# Mutational analysis of a minibinder against a DUF3310 domain-containing protein

The target was a DUF3310 domain-containing protein.

Target sequence: MTDNVNHPKHYTQGGVECIDALAAATINLQGLDAVCTANAIKYLWRWGQKNGVEDLKKARWYIDKLVKENEVVEDKTQAEEKQFFMTAVHYNLNMWRDSGDVDYLYKAIAYIKAQIGVEEKEA

Starting binder sequence: MSEKVFFQLMSLFDSMIENGIDPALAMIIIRKAIVAFNKVEKDPNVSIDDKLDEIEEEVYKLTDDEDVREKFKDVKEELRRIFKENR

The two are predicted to dock like this:
């Protein structure tokens, strides 16, 4: 028996165990998002008692990774929104050209009117 | 996005216009659907139903028209089908 002082108890982390905080923070995440979030929290949890500034740098690296990856997804989504409009207009204009069916022309016009309306609301 | 999803969303947009939904609102719905689908596709644990409910809430903020809200119920079910088929 080394002592009656249970060292984890003397260094209480606000009444929460790190593993429980990791579980709560990642319950609705998966893959890279879950891994990076868990690691960031782990290094922030322990830095004052373990590796100091080194752990802060590690936490920062994982946070920066999260930001970068999620900004790429947002940029891709915005590109896909613009691509949907442009592709839909071009598809319908091409179908009108090839078939002579004016309904395709009216559909292309509907997409253009829709885009103008969205841009006016965002202005 | 895949060619399949693209044409499903085009068909949905065309249907919304045919049923009298305002073109700007129809495009807003499609844009929100693209955002939601990318989140559903990225993460299998993201609930399709939760994302569709979020879109519905946003649409209801944009219109008080009961006819449009009723038509959106059919749009919501078509989005559910598209998301489930392509997840």

All structures were predicted, and each effect came from comparing computed interfaces rather than from measurement.

## Step 1: F13I+N38K+D43S

In the starting binder, the first incumbent, F13 lay against target A110, Y111 and A114, N38 hydrogen-bonded to target T77 and E80, and D43 touched target Q30. The mutations were computed to be unfavorable and were dropped. I13 reached only target Y111, K38 formed a salt bridge with target E80, and S43 bonded to the backbone of target N28. The smaller isoleucine may have underfilled the patch that the phenyl ring had covered.

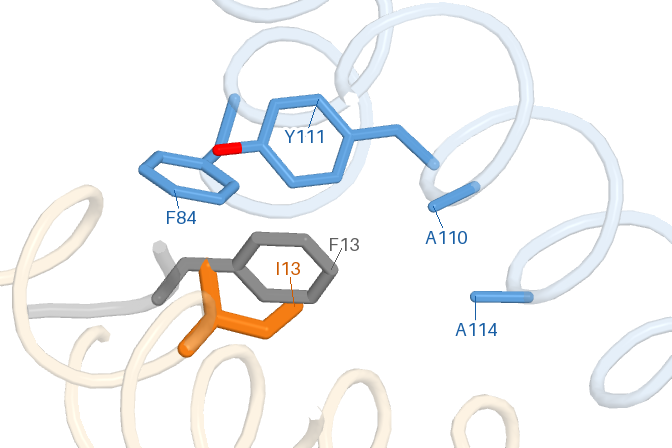
F13I, with the old side chain in gray, the new one in orange and target F84, A110, Y111 and A114 in blue. Here and below, any dashes link polar atoms that lie close in one sampled model; a bond that most other predictions lack is treated as absent in the text.

## Step 2: M27W+I30Y+N38H

On binder helix 2, M27 nestled among target F84, F85, Y111, A114 and V118, I30 met target F84, and N38 bonded to target T77 and E80. The modelled interaction became far weaker, and the incumbent stayed. The variant could not be placed reliably, perhaps because two large rings crowded the space around target F84.

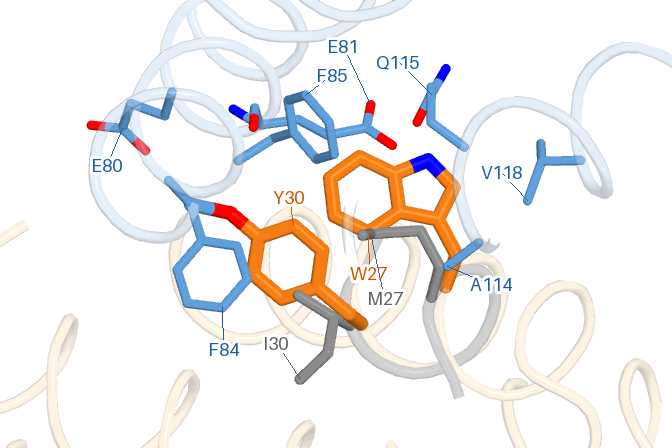
M27W+I30Y near target F84, F85, A114 and V118.

## Step 3: F7Y+P23L+R31H+N38S

Binder F7 touched target Y91, P23 touched target A114, and N38 bonded to target T77 and E80. Binder R31 lay along target E81, hydrogen-bonded to target Q115 and paired with target E122. This set was predicted to impair binding severely and was rejected. No dependable pose emerged, although a shorter, mostly neutral histidine would plausibly serve those acidic residues poorly.

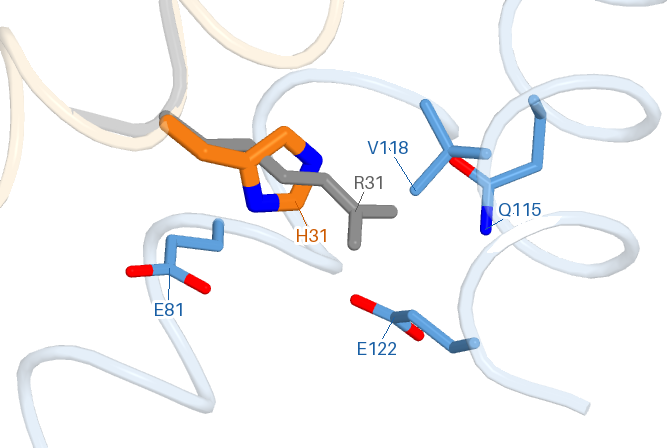
R31H overlaid on the incumbent's pose, with target E81, Q115 and E122.

## Step 4: M1L+R31A+D43E

Binder M1 contacted target E80, partly through a backbone hydrogen bond, R31 engaged target E81, Q115 and E122, and D43 met target Q30. The combination was computed to be strongly unfavorable and was discarded. Its binding mode was uncertain. Alanine can supply neither the salt bridge nor the hydrogen bond of arginine, which may have contributed.

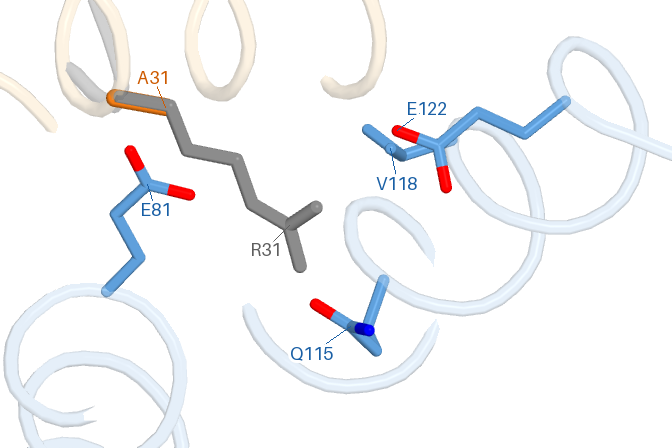
R31A superimposed on the incumbent's pose, beside target E81, Q115 and E122.

## Step 5: M1S+R31L+I34L

Binder I34 rested on target E81 and F84, while M1 met target E80 and R31 reached target E81, Q115 and E122. Predicted binding was greatly impaired, so the starting design remained. No trustworthy contacts could be assigned. Leucine retained nonpolar bulk at position 31, hinting that bulk could not replace charge, though the other mutations may have mattered too.

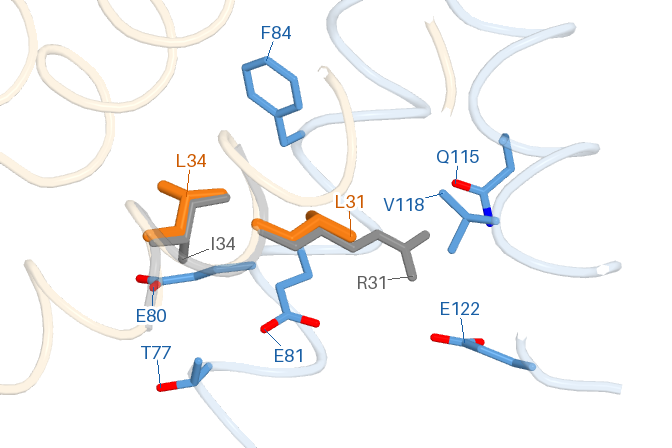
R31L+I34L laid onto the incumbent's pose, with target E81, F84, Q115 and E122.

## Step 6: A24L+R31K+I48F

Binder A24 touched only target G117, R31 spanned target E81, Q115 and E122, and I48 on helix 3 had no stable target contact. The mutations were predicted to improve binding, and the variant became the incumbent. L24 covered target G117, V118 and K121. K31 kept the bond to target Q115, touched target V118 and paired with target E81 instead of E122, while F48 found no steady partner. Broader packing at position 24 and the relocated salt bridge were both plausible contributors.

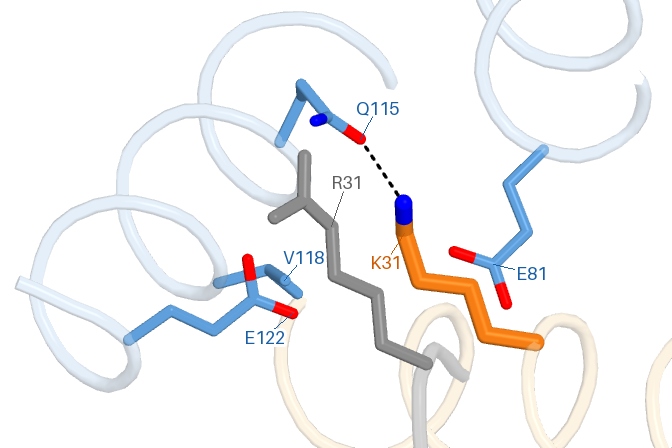
R31K among target E81, Q115, V118 and E122.

## Step 7: F7M+L24A+K31Q

In the new incumbent, F7 met target Y91, L24 covered target G117, V118 and K121, and K31 engaged target E81, Q115 and V118. The modelled interaction weakened sharply, and the mutations were not kept. The binder shifted, with M7 still on target Y91. A24 and Q31 both lost target V118, and Q31 kept the bond to target Q115 without a salt bridge, suggesting that hydrogen bonding alone was insufficient there.

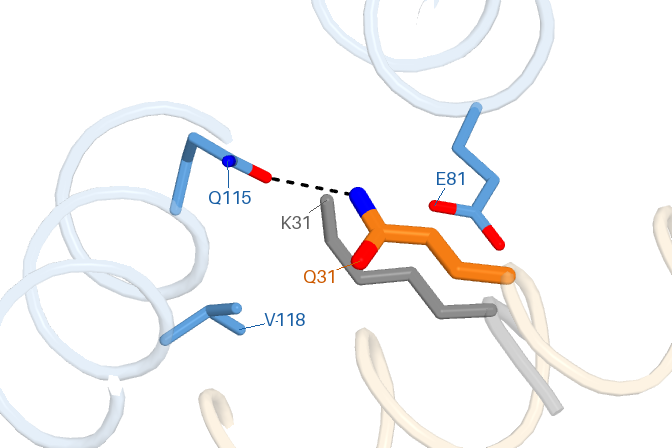
K31Q beside target E81, Q115 and V118.

## Step 8: K31Y+K42H+D43I

Binder K31 paired with target E81, K42 leaned on target V73, and D43 had no persistent partner. These mutations were computed to be highly unfavorable, leaving the incumbent in place. The pose was unresolved, but the result again fitted a need for a flexible, positive side chain at position 31.

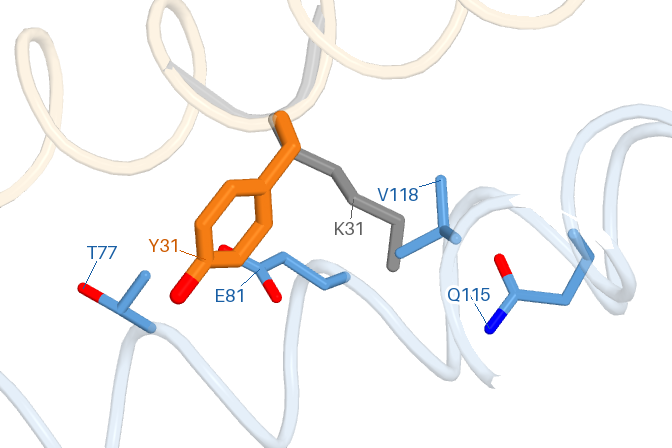
K31Y overlaid on the incumbent's pose, with target T77, E81, Q115 and V118.

## Step 9: F7L+L9M+K42E

Binder F7, L9 and K42 touched target Y91, F84 and V73, respectively. A large loss of binding was predicted, and the set was dropped. With no reliable pose, the cause stayed open. Candidates included losing the ring beside target Y91 and placing a negative charge near an acidic part of the target.

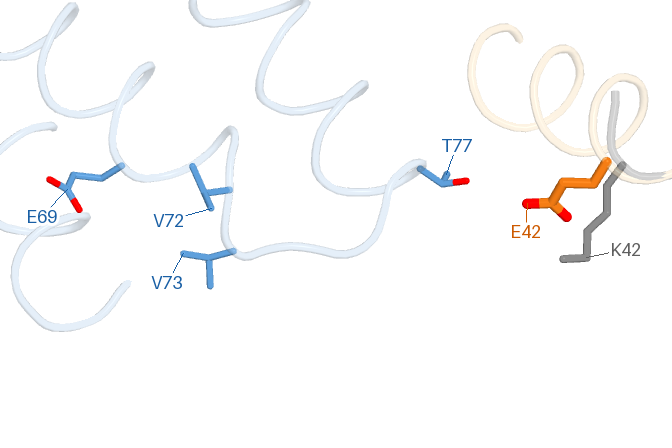
K42E near target E69, V72 and V73.

## Step 10: F7Y+I34V+K39N

Binder F7 contacted target Y91, I34 sat against target E80, E81 and F84, and K39 lacked a consistent contact. The modelled interaction grew much weaker, so the incumbent stood. The variant had no well-defined placement, and contacts could not explain the loss. An added hydroxyl at position 7 or a shorter side chain at 34 might have disturbed a close fit.

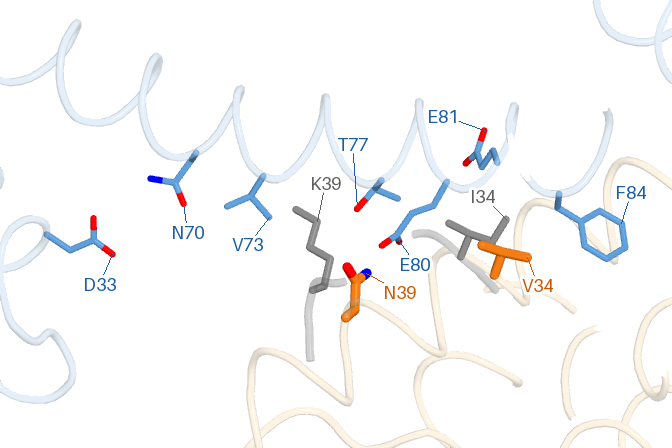
I34V+K39N with target D33, N70, E80, E81 and F84.

## Step 11: L9Y+V35Y+D43F

Binder L9 lay on target F84, V35 only grazed target T77 and E81, and loop residue D43 had no lasting contact. This combination was computed to be favorable and was carried forward. Y9 stayed on target F84, Y35 rested against target V73 and T77, and F43 reached target L32, E69, N70 and V73. The larger rings probably extended the interface over little-used surface, although none was tested alone.

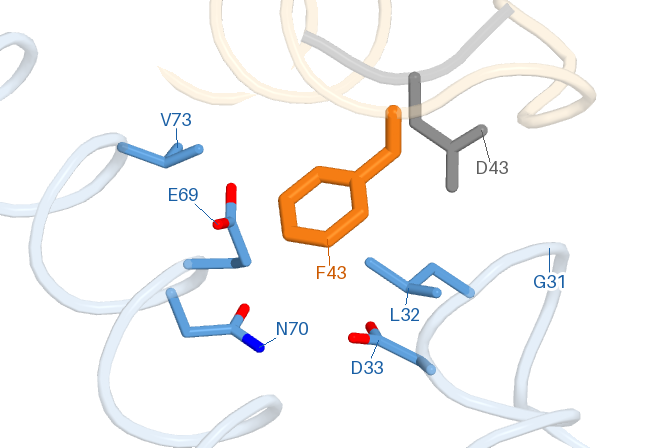
D43F beside target L32, E69, N70 and V73.

## Step 12: F6L+L24Q+I30Y+K39T

Binder F6 covered target F84, T87 and A88, L24 met target G117, V118 and K121, and I30 touched target F84. Binder K39 now paired with target D33, bonded to target N70 and touched target V73. The mutations were predicted to impair binding and were rejected. L6 traded target A88 for Q83, Q24 bonded to the backbone of target G117 but lost target K121, and Y30 remained on target F84. T39 merely brushed target V73, and its lost polar contacts may have mattered, even though binder K42 took over the salt bridge.

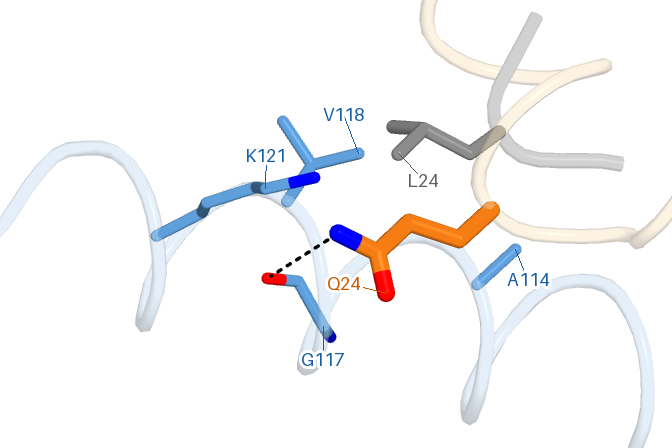
L24Q near target G117, V118 and K121.

## Step 13: Y9D+K31A+E54L

Binder Y9 rested on target F84, K31 engaged target E81, Q115 and V118, and E54 skimmed target Q30. The computed effect was strongly unfavorable, and the incumbent was retained. No credible pose was obtained. Putting a carboxylate beside an aromatic ring and removing the salt bridge at position 31 could each have been costly.

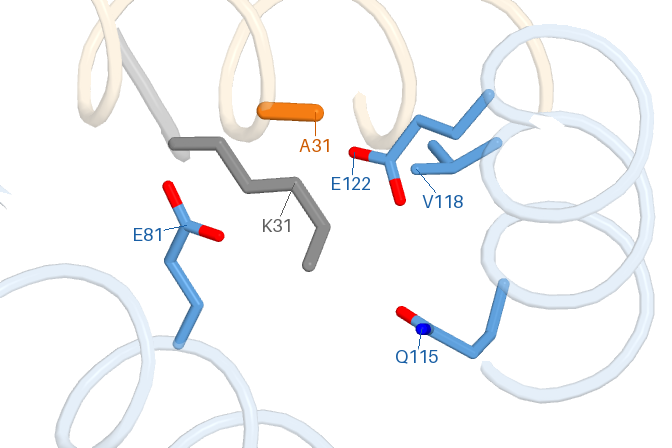
K31A superimposed on the incumbent's pose, with target E81, Q115 and V118.

## Step 14: K31R+N38K+K39A+F43S

Binder K31 paired with target E81, N38 contacted target K76, T77 and E80, K39 engaged target D33, N70 and V73, and F43 covered target L32, E69, N70 and V73. The modelled interaction got weaker, and the variant was set aside. R31 formed salt bridges with target E81 and E122, and K38 with target E80, but A39 and S43 made little or no contact. The added ion pairs apparently did not offset the losses at positions 39 and 43.

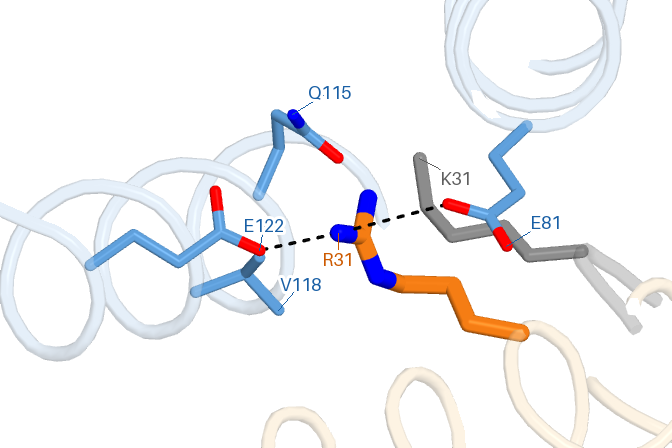
K31R with target E81, V118 and E122.

## Step 15: F37K+N38V+F43D+E57K

Binder F37 and E57 had no steady partners, N38 touched target K76 and bonded to target T77 and E80, and F43 lay on target L32, E69, N70 and V73. Binding was predicted to improve, making this the incumbent. K37 formed a salt bridge with target E80, V38 sat against target V73 and K76, and D43 hydrogen-bonded to the backbone of target L32. K57 made no stable contact. Positions 37 and 38 may have usefully divided charge pairing and packing between them, and the ring at 43 was dispensable in this setting.

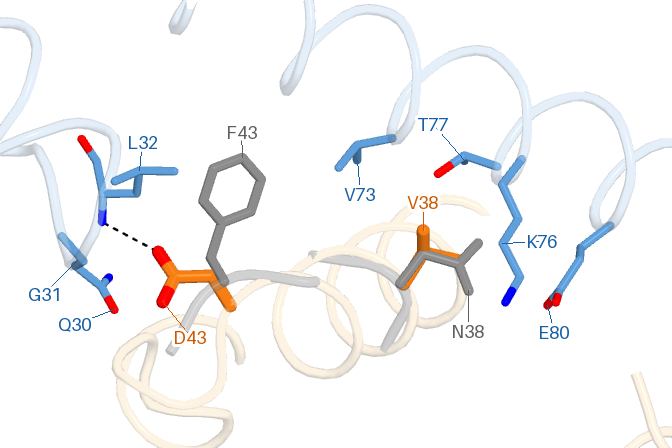
N38V+F43D near target L32, V73, K76 and E80.

## Step 16: Y9L+M10E+L24S+D43S

Binder Y9 touched target F84, M10 lay against target Y91 and Y111, L24 covered target G117, V118 and K121, and D43 bonded to target L32. The set was computed to be unfavorable and was not adopted. L9 kept target F84, E10 lost target Y91 while bonding to target N92, S24 lost target V118 while bonding to target K121, and S43 disengaged. The new hydrogen bonds seemingly did not repay the lost hydrophobic packing.

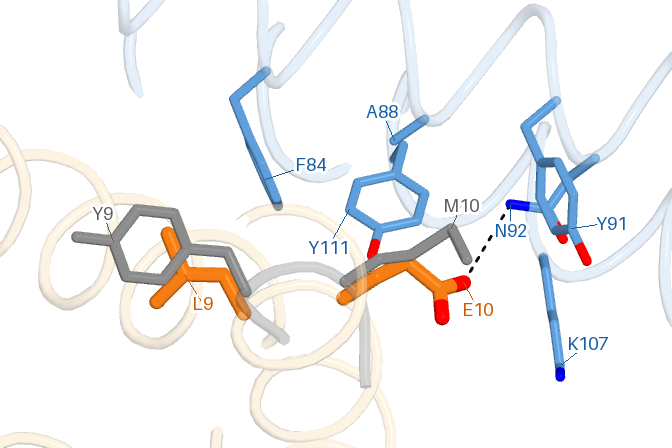
M10E+Y9L among target F84, Y91, N92 and Y111.

## Step 17: M10G+K37E+K39E+S47N

Binder M10 contacted target Y91 and Y111, K37 and K39 paired with target E80 and D33, respectively, and S47 made a backbone hydrogen bond to target Q30. The mutations were predicted to impair binding greatly and were discarded. The pose was indeterminate. Both charge reversals probably turned attraction into repulsion, while glycine removed a packing side chain and may have loosened helix 1.

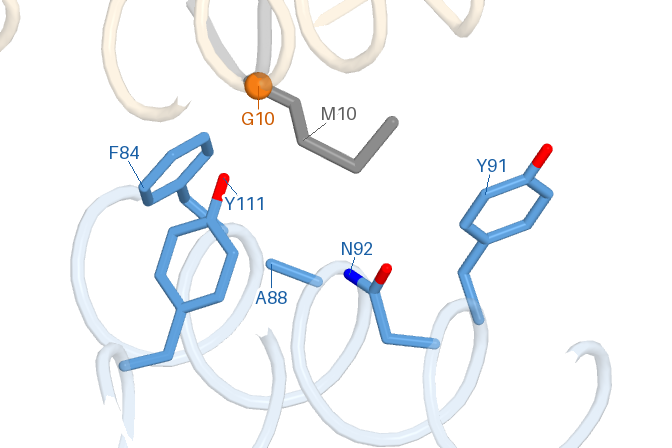
M10G beside target A88, Y91 and Y111.

## Step 18: F6A+Y9L+K31R

Binder F6 covered target F84, T87 and A88, Y9 touched target F84, and K31 engaged target E81, Q115 and V118. The modelled interaction was essentially unchanged, so the incumbent was kept. A6 only grazed target F84 and T87, L9 stayed on target F84, and R31 paired with target E81 and E122. Either the two rings contributed little, or the extra salt bridge compensated for their removal.

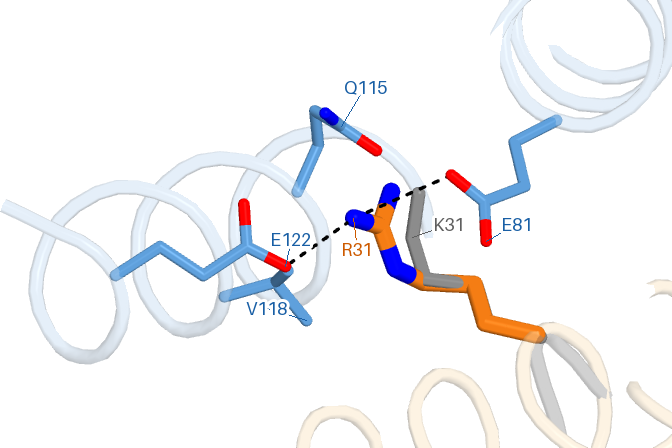
K31R near target E81, Q115 and E122.

## Final design and target preferences

The best design arose in step 15 and accumulated the mutations of steps 6, 11 and 15, with position 43 returning to aspartate. Its predicted binding was far stronger than that of the starting design.

Final binder sequence: MSEKVFFQYMSLFDSMIENGIDPLLAMIIIKKAIYAKVKVEKDPNVSFDDKLDEIEKEVYKLTDDEDVREKFKDVKEELRRIFKENR

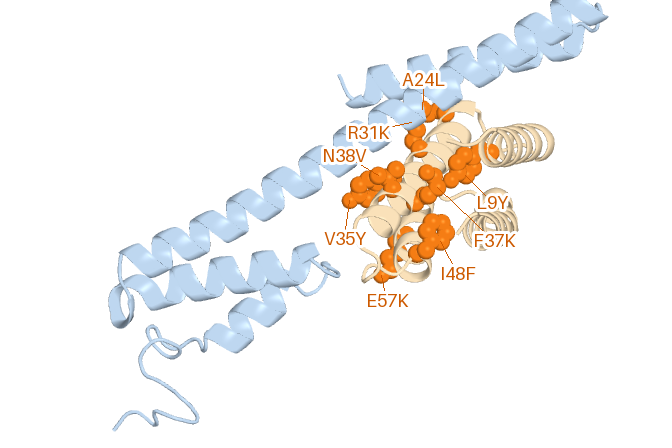
The final complex, with the target in pale blue, the binder in pale orange and side chains that differ from the start as orange spheres.

The predictions favored a hydrophobic face on binder helices 1 and 2, with F7, M10, F13, M27 and I30 covering the surface around target F84, Y91, Y111 and A114. Binder L24 extended this face toward target V118, while I34, Y35 and V38 followed the target helix from V73 to E81. Binder positions 6 and 9 accepted smaller nonpolar residues, at least alongside R31.

Around that face, the predictions favored positive side chains opposite target acids: lysine or arginine at binder position 31 for target E81, and lysines at 37 and 39 for target E80 and D33. Binder loop position 43 accommodated either a packing phenylalanine or a hydrogen-bonding aspartate.

The clearest change to avoid was losing the positive charge at binder position 31, which always accompanied a large predicted loss. Also disfavored were sets that replaced binder F7, M10 or I34, shrank F13, put large rings at 27 or 30, made 24 polar, or reversed interface lysines to glutamate. Because every step combined several mutations, these position-level preferences remain inferences.